Reading the interface between a minibinder and a bacterial XRE family regulator

The starting design is a helical minibinder of 92 residues that rests against a largely hydrophobic surface of its target, a bacterial transcriptional regulator of the XRE family. Every structure and outcome here is computed, and none comes from a binding experiment.

Target sequence: MAAHPRTYSRATREALVLMGGKIRLARKQRKMSEADLAARIGIARSTLQLIEKGSPKAEIGLVFEAAHLVGIPLFVAEPSTLAAQIARIEDQLALLPHSIRRPRTEVKDDF

Starting design: HHVDEETEAELESLLAGGDDEDDGQDVFIAVAAMAPVGYSDRLLRRLAERIRRSKDPELLAMYAAFVANILGNRPLAERLMRLLAEIRREAQ

This is the structural model for those sequences.
């Protein structure tokens, strides 16, 4: 708490949400439930939900494990420009339903 | 192009804190904020200094590079991988 501000700027908060959203998208594309991924990491389901929502309190190692397990490559051999990657993400999101496989628990969860 | 003044001041203060107990949360937040928009040379230097004084600089540099890569900033990810290589050479 003393080393981390209670509230971060909008730009910082939005960047964290983007990070969590990329993990959530990849998990859903692999058809993994929150429970499945949380079990693979060895964390509570609620901890994974915080990671996917972009919590600034998420530990960087757990974010790394979550991303790795859902198949996000650590070092892309051809990581095109940032603009190209953003466009690809936006295209993929536009093709998916508003929520993929409405999880029975996620529908009612809030943080 | 880089983060706005408010965010840069926020990140500079965060990275100056140097807290062994937070497992690199400050680094995570800083890289996540820097990657989508860009960063100044000064901010990158502060990030590198913070990584070097952490409990496990090699691991934290690797995690930082990974966060930058997930967010699509390959130049930042490559810069952090070069930092990792420097840290490894210094440890030999």
């Amino acid at each position: 708490m003393a080393a981390h501000p209670r509230t971060y700027s909008r730009a910082t908060r939005e960047a964290l949400v983007l990070m969590g959203g990329k993990i959530r998208l990849a998990r859903k594309q692999r058809k993994m439930s929150e429970a499945d991924l949380a079990a693979r990491i060895g964390i509570a389901r609620s901890t994974l939900q915080l990671i996917e929502k972009g919590s600034p309190k998420a530990e960087i190692g757990l974010v790394f494990e979550a991303a790795h397990l859902v198949g996000i490559p650590l070092f892309v051999a051809e990581p095109s420009t940032l603009a190209a990657q953003i466009a690809r993400i936006e295209d993929q999101l536009a093709l998916l339903p508003h929520s993929i496989r409405r999880p029975r628990t996620e529908v009612k969860d809030d943080f | 192009h880089h983060v706005d003044e408010e965010t840069e001041a926020e990140l500079e203060s965060l990275l100056a804190g140097g807290d062994d107990e937070d497992d690199g949360q400050d680094v995570f937040i800083a890289v996540a904020a820097m990657a989508p928009v860009g960063y100044s040379d000064r901010l990158l230097r502060r990030l590198a200094e913070r990584i070097r004084r952490s409990k496990d600089p090699e691991l934290l540099a690797m995690y930082a590079a990974f966060v930058a890569n997930i967010l699509g900033n390959r130049p930042l990810a490559e810069r952090l991988m070069r930092l990792l290589a420097e840290i490894r050479r210094e440890a030999q």

From the binder's first helix, T7 and E10 hydrogen bond to target S9. In the second, Q25 bonds to the backbone of target P56, and F28 lies against target L16, M19, I60 and V63. The fourth helix sets F66 against target F64, A67 and L74, and I70 and L71 against target M19.

What does L59R do to this design? The candidate is superior by the score and becomes the current lead. Neither side chain keeps a steady hold on the target, so direct contacts do not explain the gain. The binder shifts, bringing its L71 against target A15 while its T7 loses the bond to target S9.

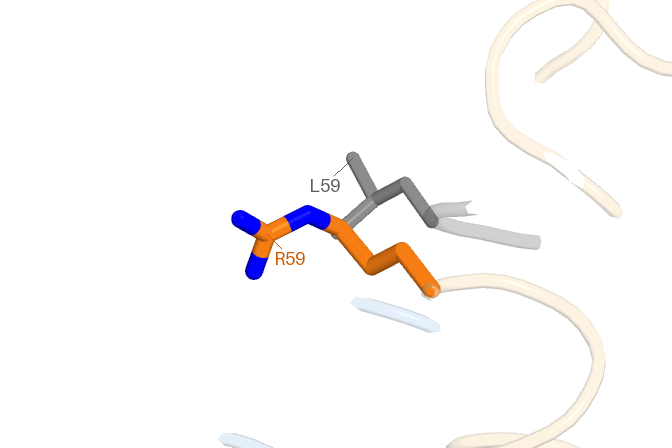
L59R, with the old side chain gray and the new one orange; target residues, otherwise blue, are too distant to appear. Each close-up shows one of several predicted models, with close polar atoms joined by dashes; the text follows the consensus of the predictions, so the two can differ.

How does N69F fare? It is far inferior by the score. Binder N69 only grazes the target loop at P73, F75 and V76, and with phenylalanine the binder cannot be placed reliably. This edge may suit a small polar group better than a ring.

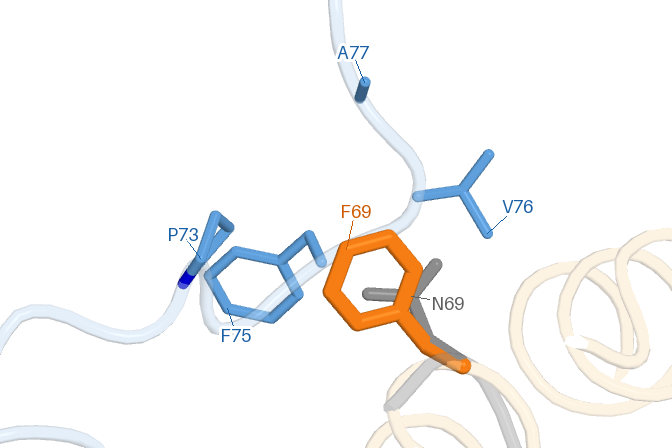
N69F laid onto the earlier pose, beside target P73, F75 and V76.

What about G24Y? By the score, it is far inferior. Binder G24 sits just before the second helix, brushing target I60, and the mutant has no dependable pose. Tyrosine may crowd this spot, or the turn may need glycine's flexibility.

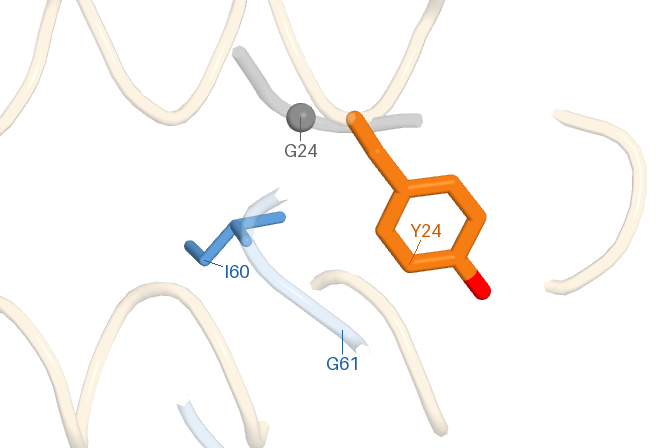
G24Y near target I60 and G61.

Where does L71F leave the design? Far inferior by the score. The binder's leucine meets target A15, L18 and M19, whereas phenylalanine meets L18, M19 and K22. The pose moves and binder A32 leaves target L16, suggesting that the ring fits only at a cost to neighboring packing.

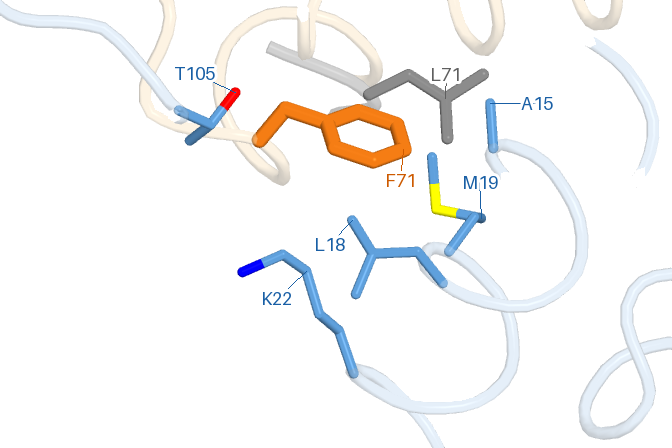
L71F among target A15, L18, M19 and K22.

What comes of P36A+M62R+F66K? This candidate is far inferior by the score, and its placement is uncertain. In the current lead, P36 touches target A11 and A15, M62 touches target F64 and F75, and F66 nestles among target F64, A67, I72, P73 and L74. Burying positive charges in that oily patch is a plausible cost, though no mutation is isolated here.

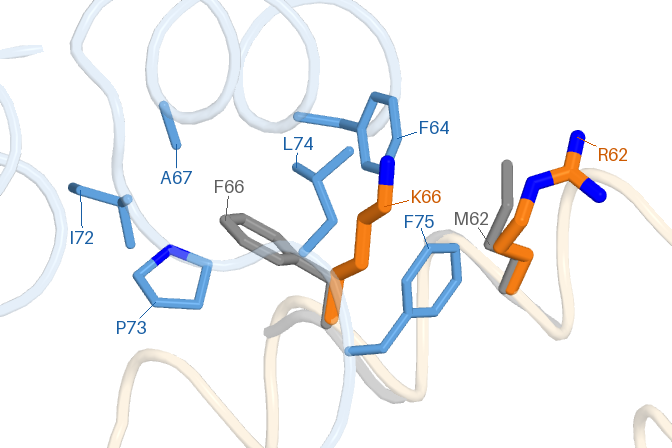
M62R and F66K laid onto the earlier pose, with target F64, A67, L74 and F75.

How does Q25L compare? It proves far inferior by the score, with no convincing pose. Binder Q25 hydrogen bonds to the backbone of target P56 and leans on target K57. Leucine offers similar bulk but cannot make that side-chain bond, which may be what locates this helix.

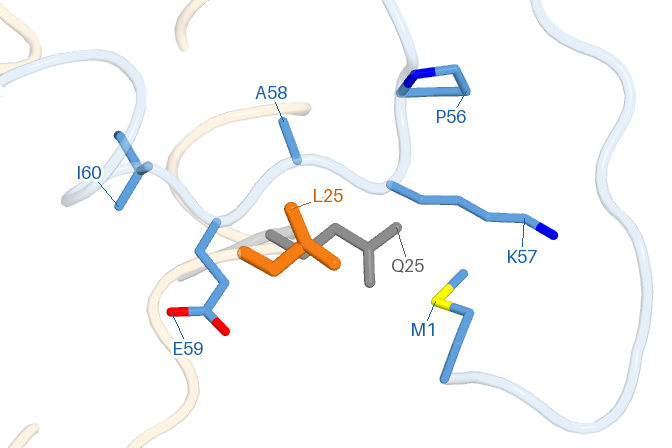
Q25L laid onto the earlier pose, near target P56, K57 and I60.

What happens with G24I? The result is far inferior by the score. Glycine's light touch on target I60 gives way to an unresolved placement. A branched side chain fares like the aromatic one, again pointing to limited room or a backbone that needs glycine.

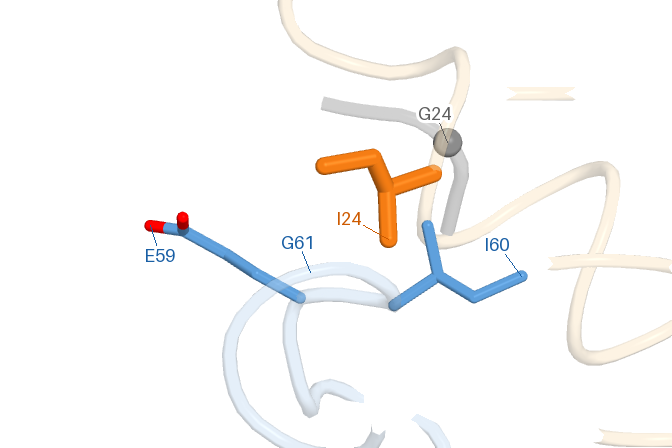
G24I laid onto the earlier pose, beside target E59, I60 and G61.

And A33S+A64F? The pair is far inferior by the score and yields no trustworthy pose. Binder A33 rests on target T12, while binder A64 skims target I60. Added polarity at the first site or added bulk at the second could be responsible.

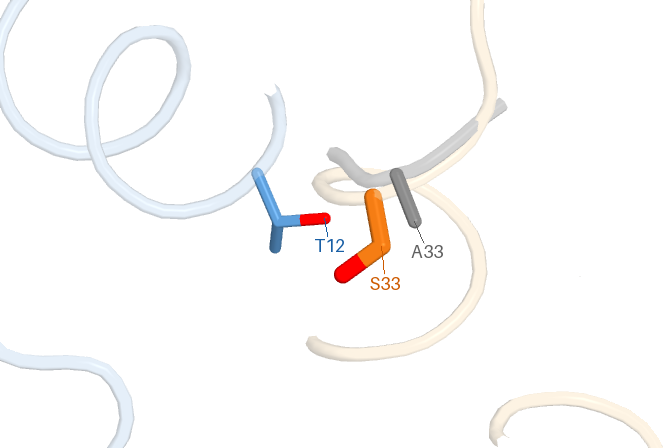
A33S laid onto the earlier pose, next to target T12.

What is the effect of D41P+F66W+A77E? By the score, the combination is far inferior. Binder position 41 has no lasting target contact either way. Tryptophan keeps target F64, A67 and L74 but trades I72 and P73 for F75, and the faint contact at binder position 77 moves from target V76 to F75. The pose shifts, and proline might also disturb the third helix, so the cause stays open.

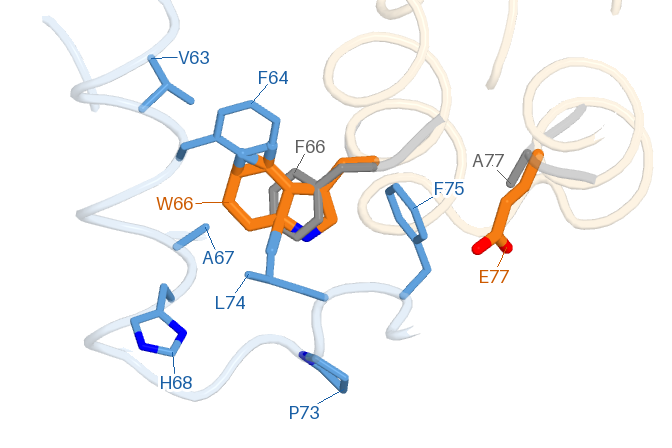
F66W and A77E, with the old binder laid onto the new pose, near target F64, A67, L74 and F75.

How does L14F+G24D turn out? It is far inferior by the score, and no reliable arrangement emerges. In the current lead, L14 lies against target R6 and G24 is close to target I60. The result fits the other replacements of that glycine, although L14F may contribute.

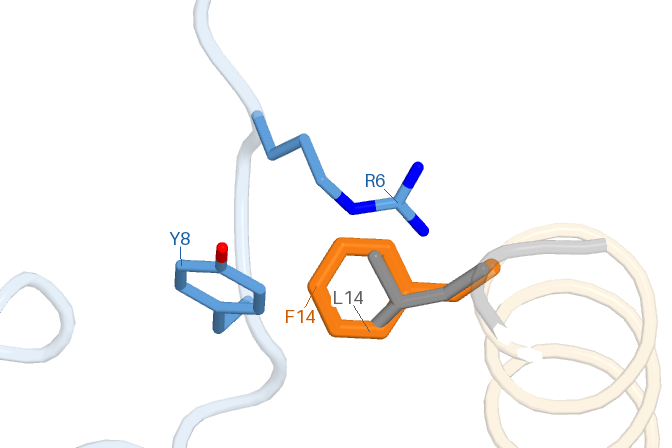
L14F laid onto the earlier pose, beside target R6 and Y8.

What does Q25S bring? A candidate far inferior by the score, without a settled pose. Serine can hydrogen bond, but it is probably too short to reach the backbone of target P56 as glutamine does. Together with Q25L, this suggests that the position needs both length and polarity.

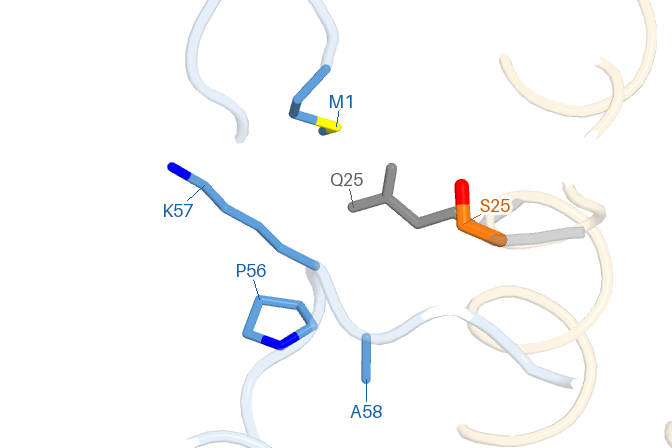
Q25S laid onto the earlier pose, near target P56, K57 and A58.

What does F66W do alone? It is inferior by the score, though less severely than with D41P and A77E. The larger ring reaches target M19 and V63 and gives up I72 and P73. As the binder shifts, its V67 loses target M19 and its M62 loses target F64, so tryptophan seems to gain contacts by displacing its neighbors.

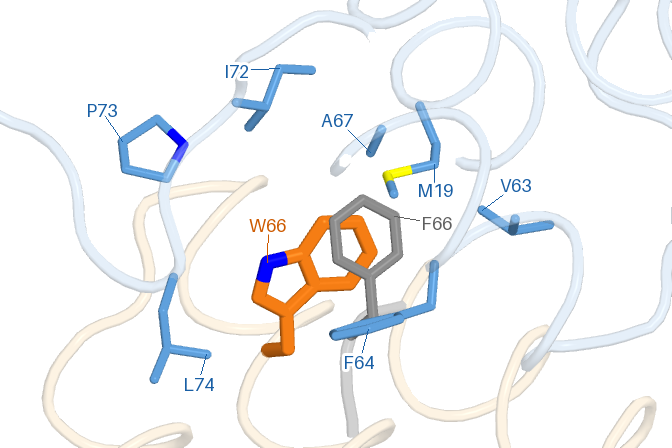
F66W among target M19, V63, F64, A67 and L74.

Where does N69I+L71K+R74Q land? It is far inferior by the score, with its position on the target undetermined. In the current lead, N69 and R74 lie by target V76, and L71 covers target A15, L18 and M19. Lysine may suit that nonpolar surface poorly, but the effects cannot be separated.

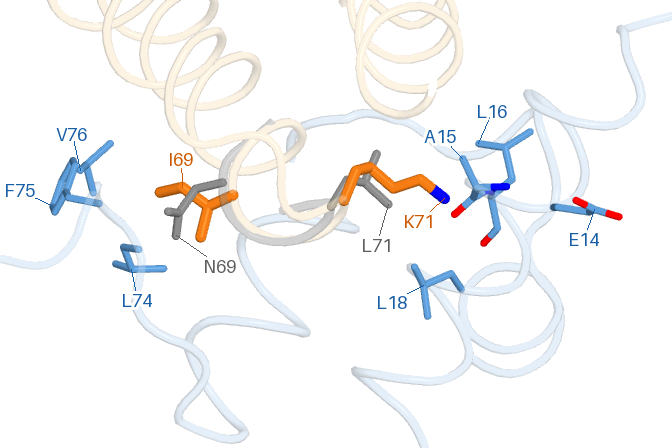
N69I and L71K laid onto the earlier pose, with target A15, L18, F75 and V76.

How about A33Q+R74G? By the score it is far inferior, and it finds no clear pose. Glutamine may be too large where binder A33 meets target T12. Glycine removes the side chain that touched target V76 and may loosen the binder's fifth helix. Either could matter.

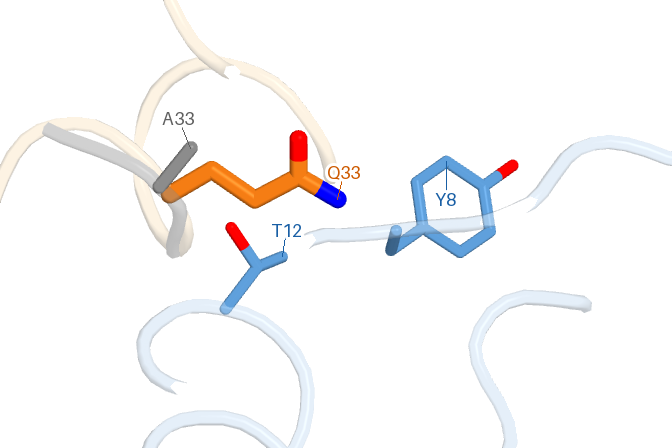
A33Q laid onto the earlier pose, near target Y8 and T12.

What does P36A do by itself? It is superior by the score and joins L59R in the current lead. Alanine keeps the contact with target A15 and releases A11, while binder E6 and T7 engage target S9 and binder E10 meets target Y8. Removing proline may let the second helix sit more comfortably. The earlier loss with P36A+M62R+F66K therefore probably arises from the charged replacements.

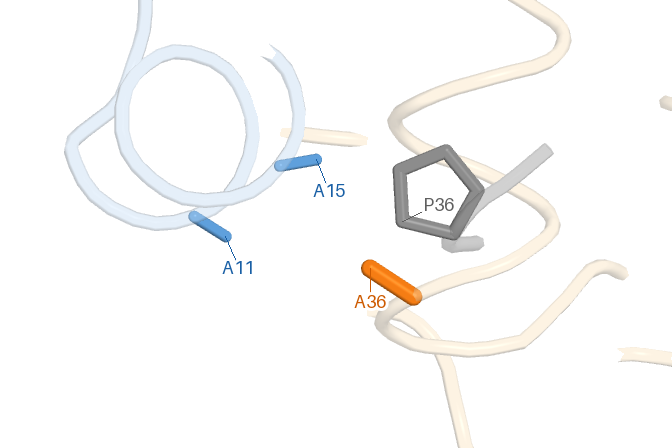
P36A beside target A11 and A15.

What follows from A32V+F66Y? The candidate is superior by the score, and both mutations are carried forward. Binder A32 hardly reaches target A15 and L16, whereas valine presses against both and against M19, plausibly filling a hydrophobic gap. Tyrosine retains target F64 and L74 but loses A67. Neither mutation can take sole credit.

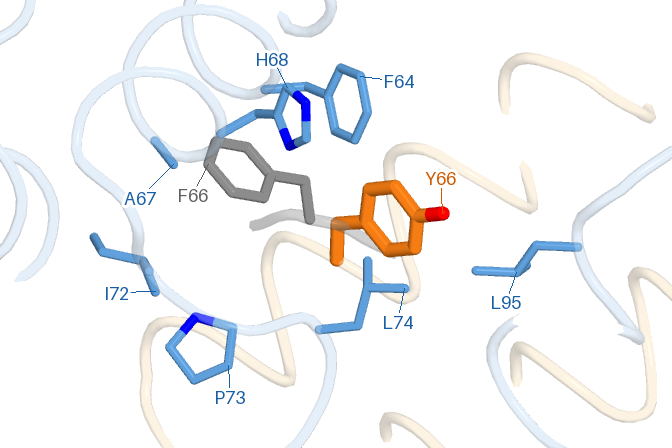
F66Y among target F64, A67, I72, P73 and L74.

How does V3L+A77Q+R88H compare? It is superior by the score and becomes the current lead. Binder positions 3 and 88 make no persistent target contact before or after, while position 77 moves from target F75 to V76. Elsewhere, binder F28 gains target F64 and loses L16 and A58. Glutamine's longer reach may help, but its share is not isolated.

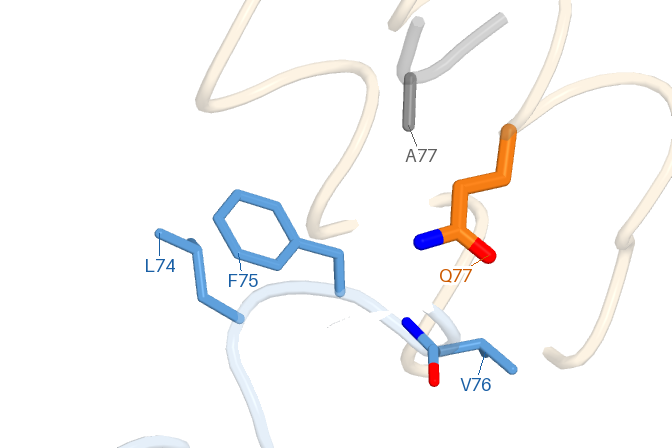
A77Q near target L74, F75 and V76.

The best design overall carries V3L+A32V+P36A+L59R+F66Y+A77Q+R88H. It is far superior to the start by the score, and its interface is predicted with confidence.

Final design: HHLDEETEAELESLLAGGDDEDDGQDVFIAVVAMAAVGYSDRLLRRLAERIRRSKDPERLAMYAAYVANILGNRPLQERLMRLLAEIHREAQ

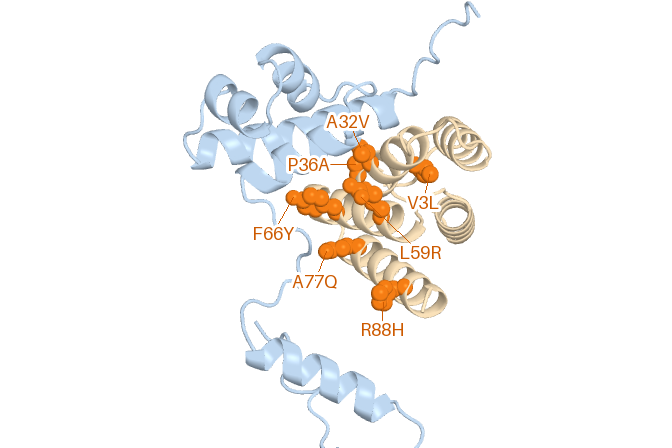
The final complex, with the target pale blue, the binder pale orange and the side chains that differ from the start as orange spheres.

For this target, the predictions favor a closely fitted hydrophobic center with hydrogen bonds around its rim. Binder F28, V32, I70 and L71 gather around target M19, with leucine preferred to phenylalanine at 71, while the binder's small A33 and A36 face target T12 and A15. Binder Y63, Y66 and V67 cover target F64. Binder position 66 appears to suit a single aromatic ring, and in the final model its tyrosine also bonds to the backbone of target I72. At the rim, binder T7 and E10 bond to target S9, and binder Q25 and N69 bond to the backbones of target P56 and P73, respectively.

The predictions also favor keeping the binder's R59, for reasons the contacts leave unclear, along with its G24 and Q25. They disfavor phenylalanine at binder position 69, tryptophan at 66 and, on the weaker evidence of combined mutations, charged side chains at 62, 66 and 71.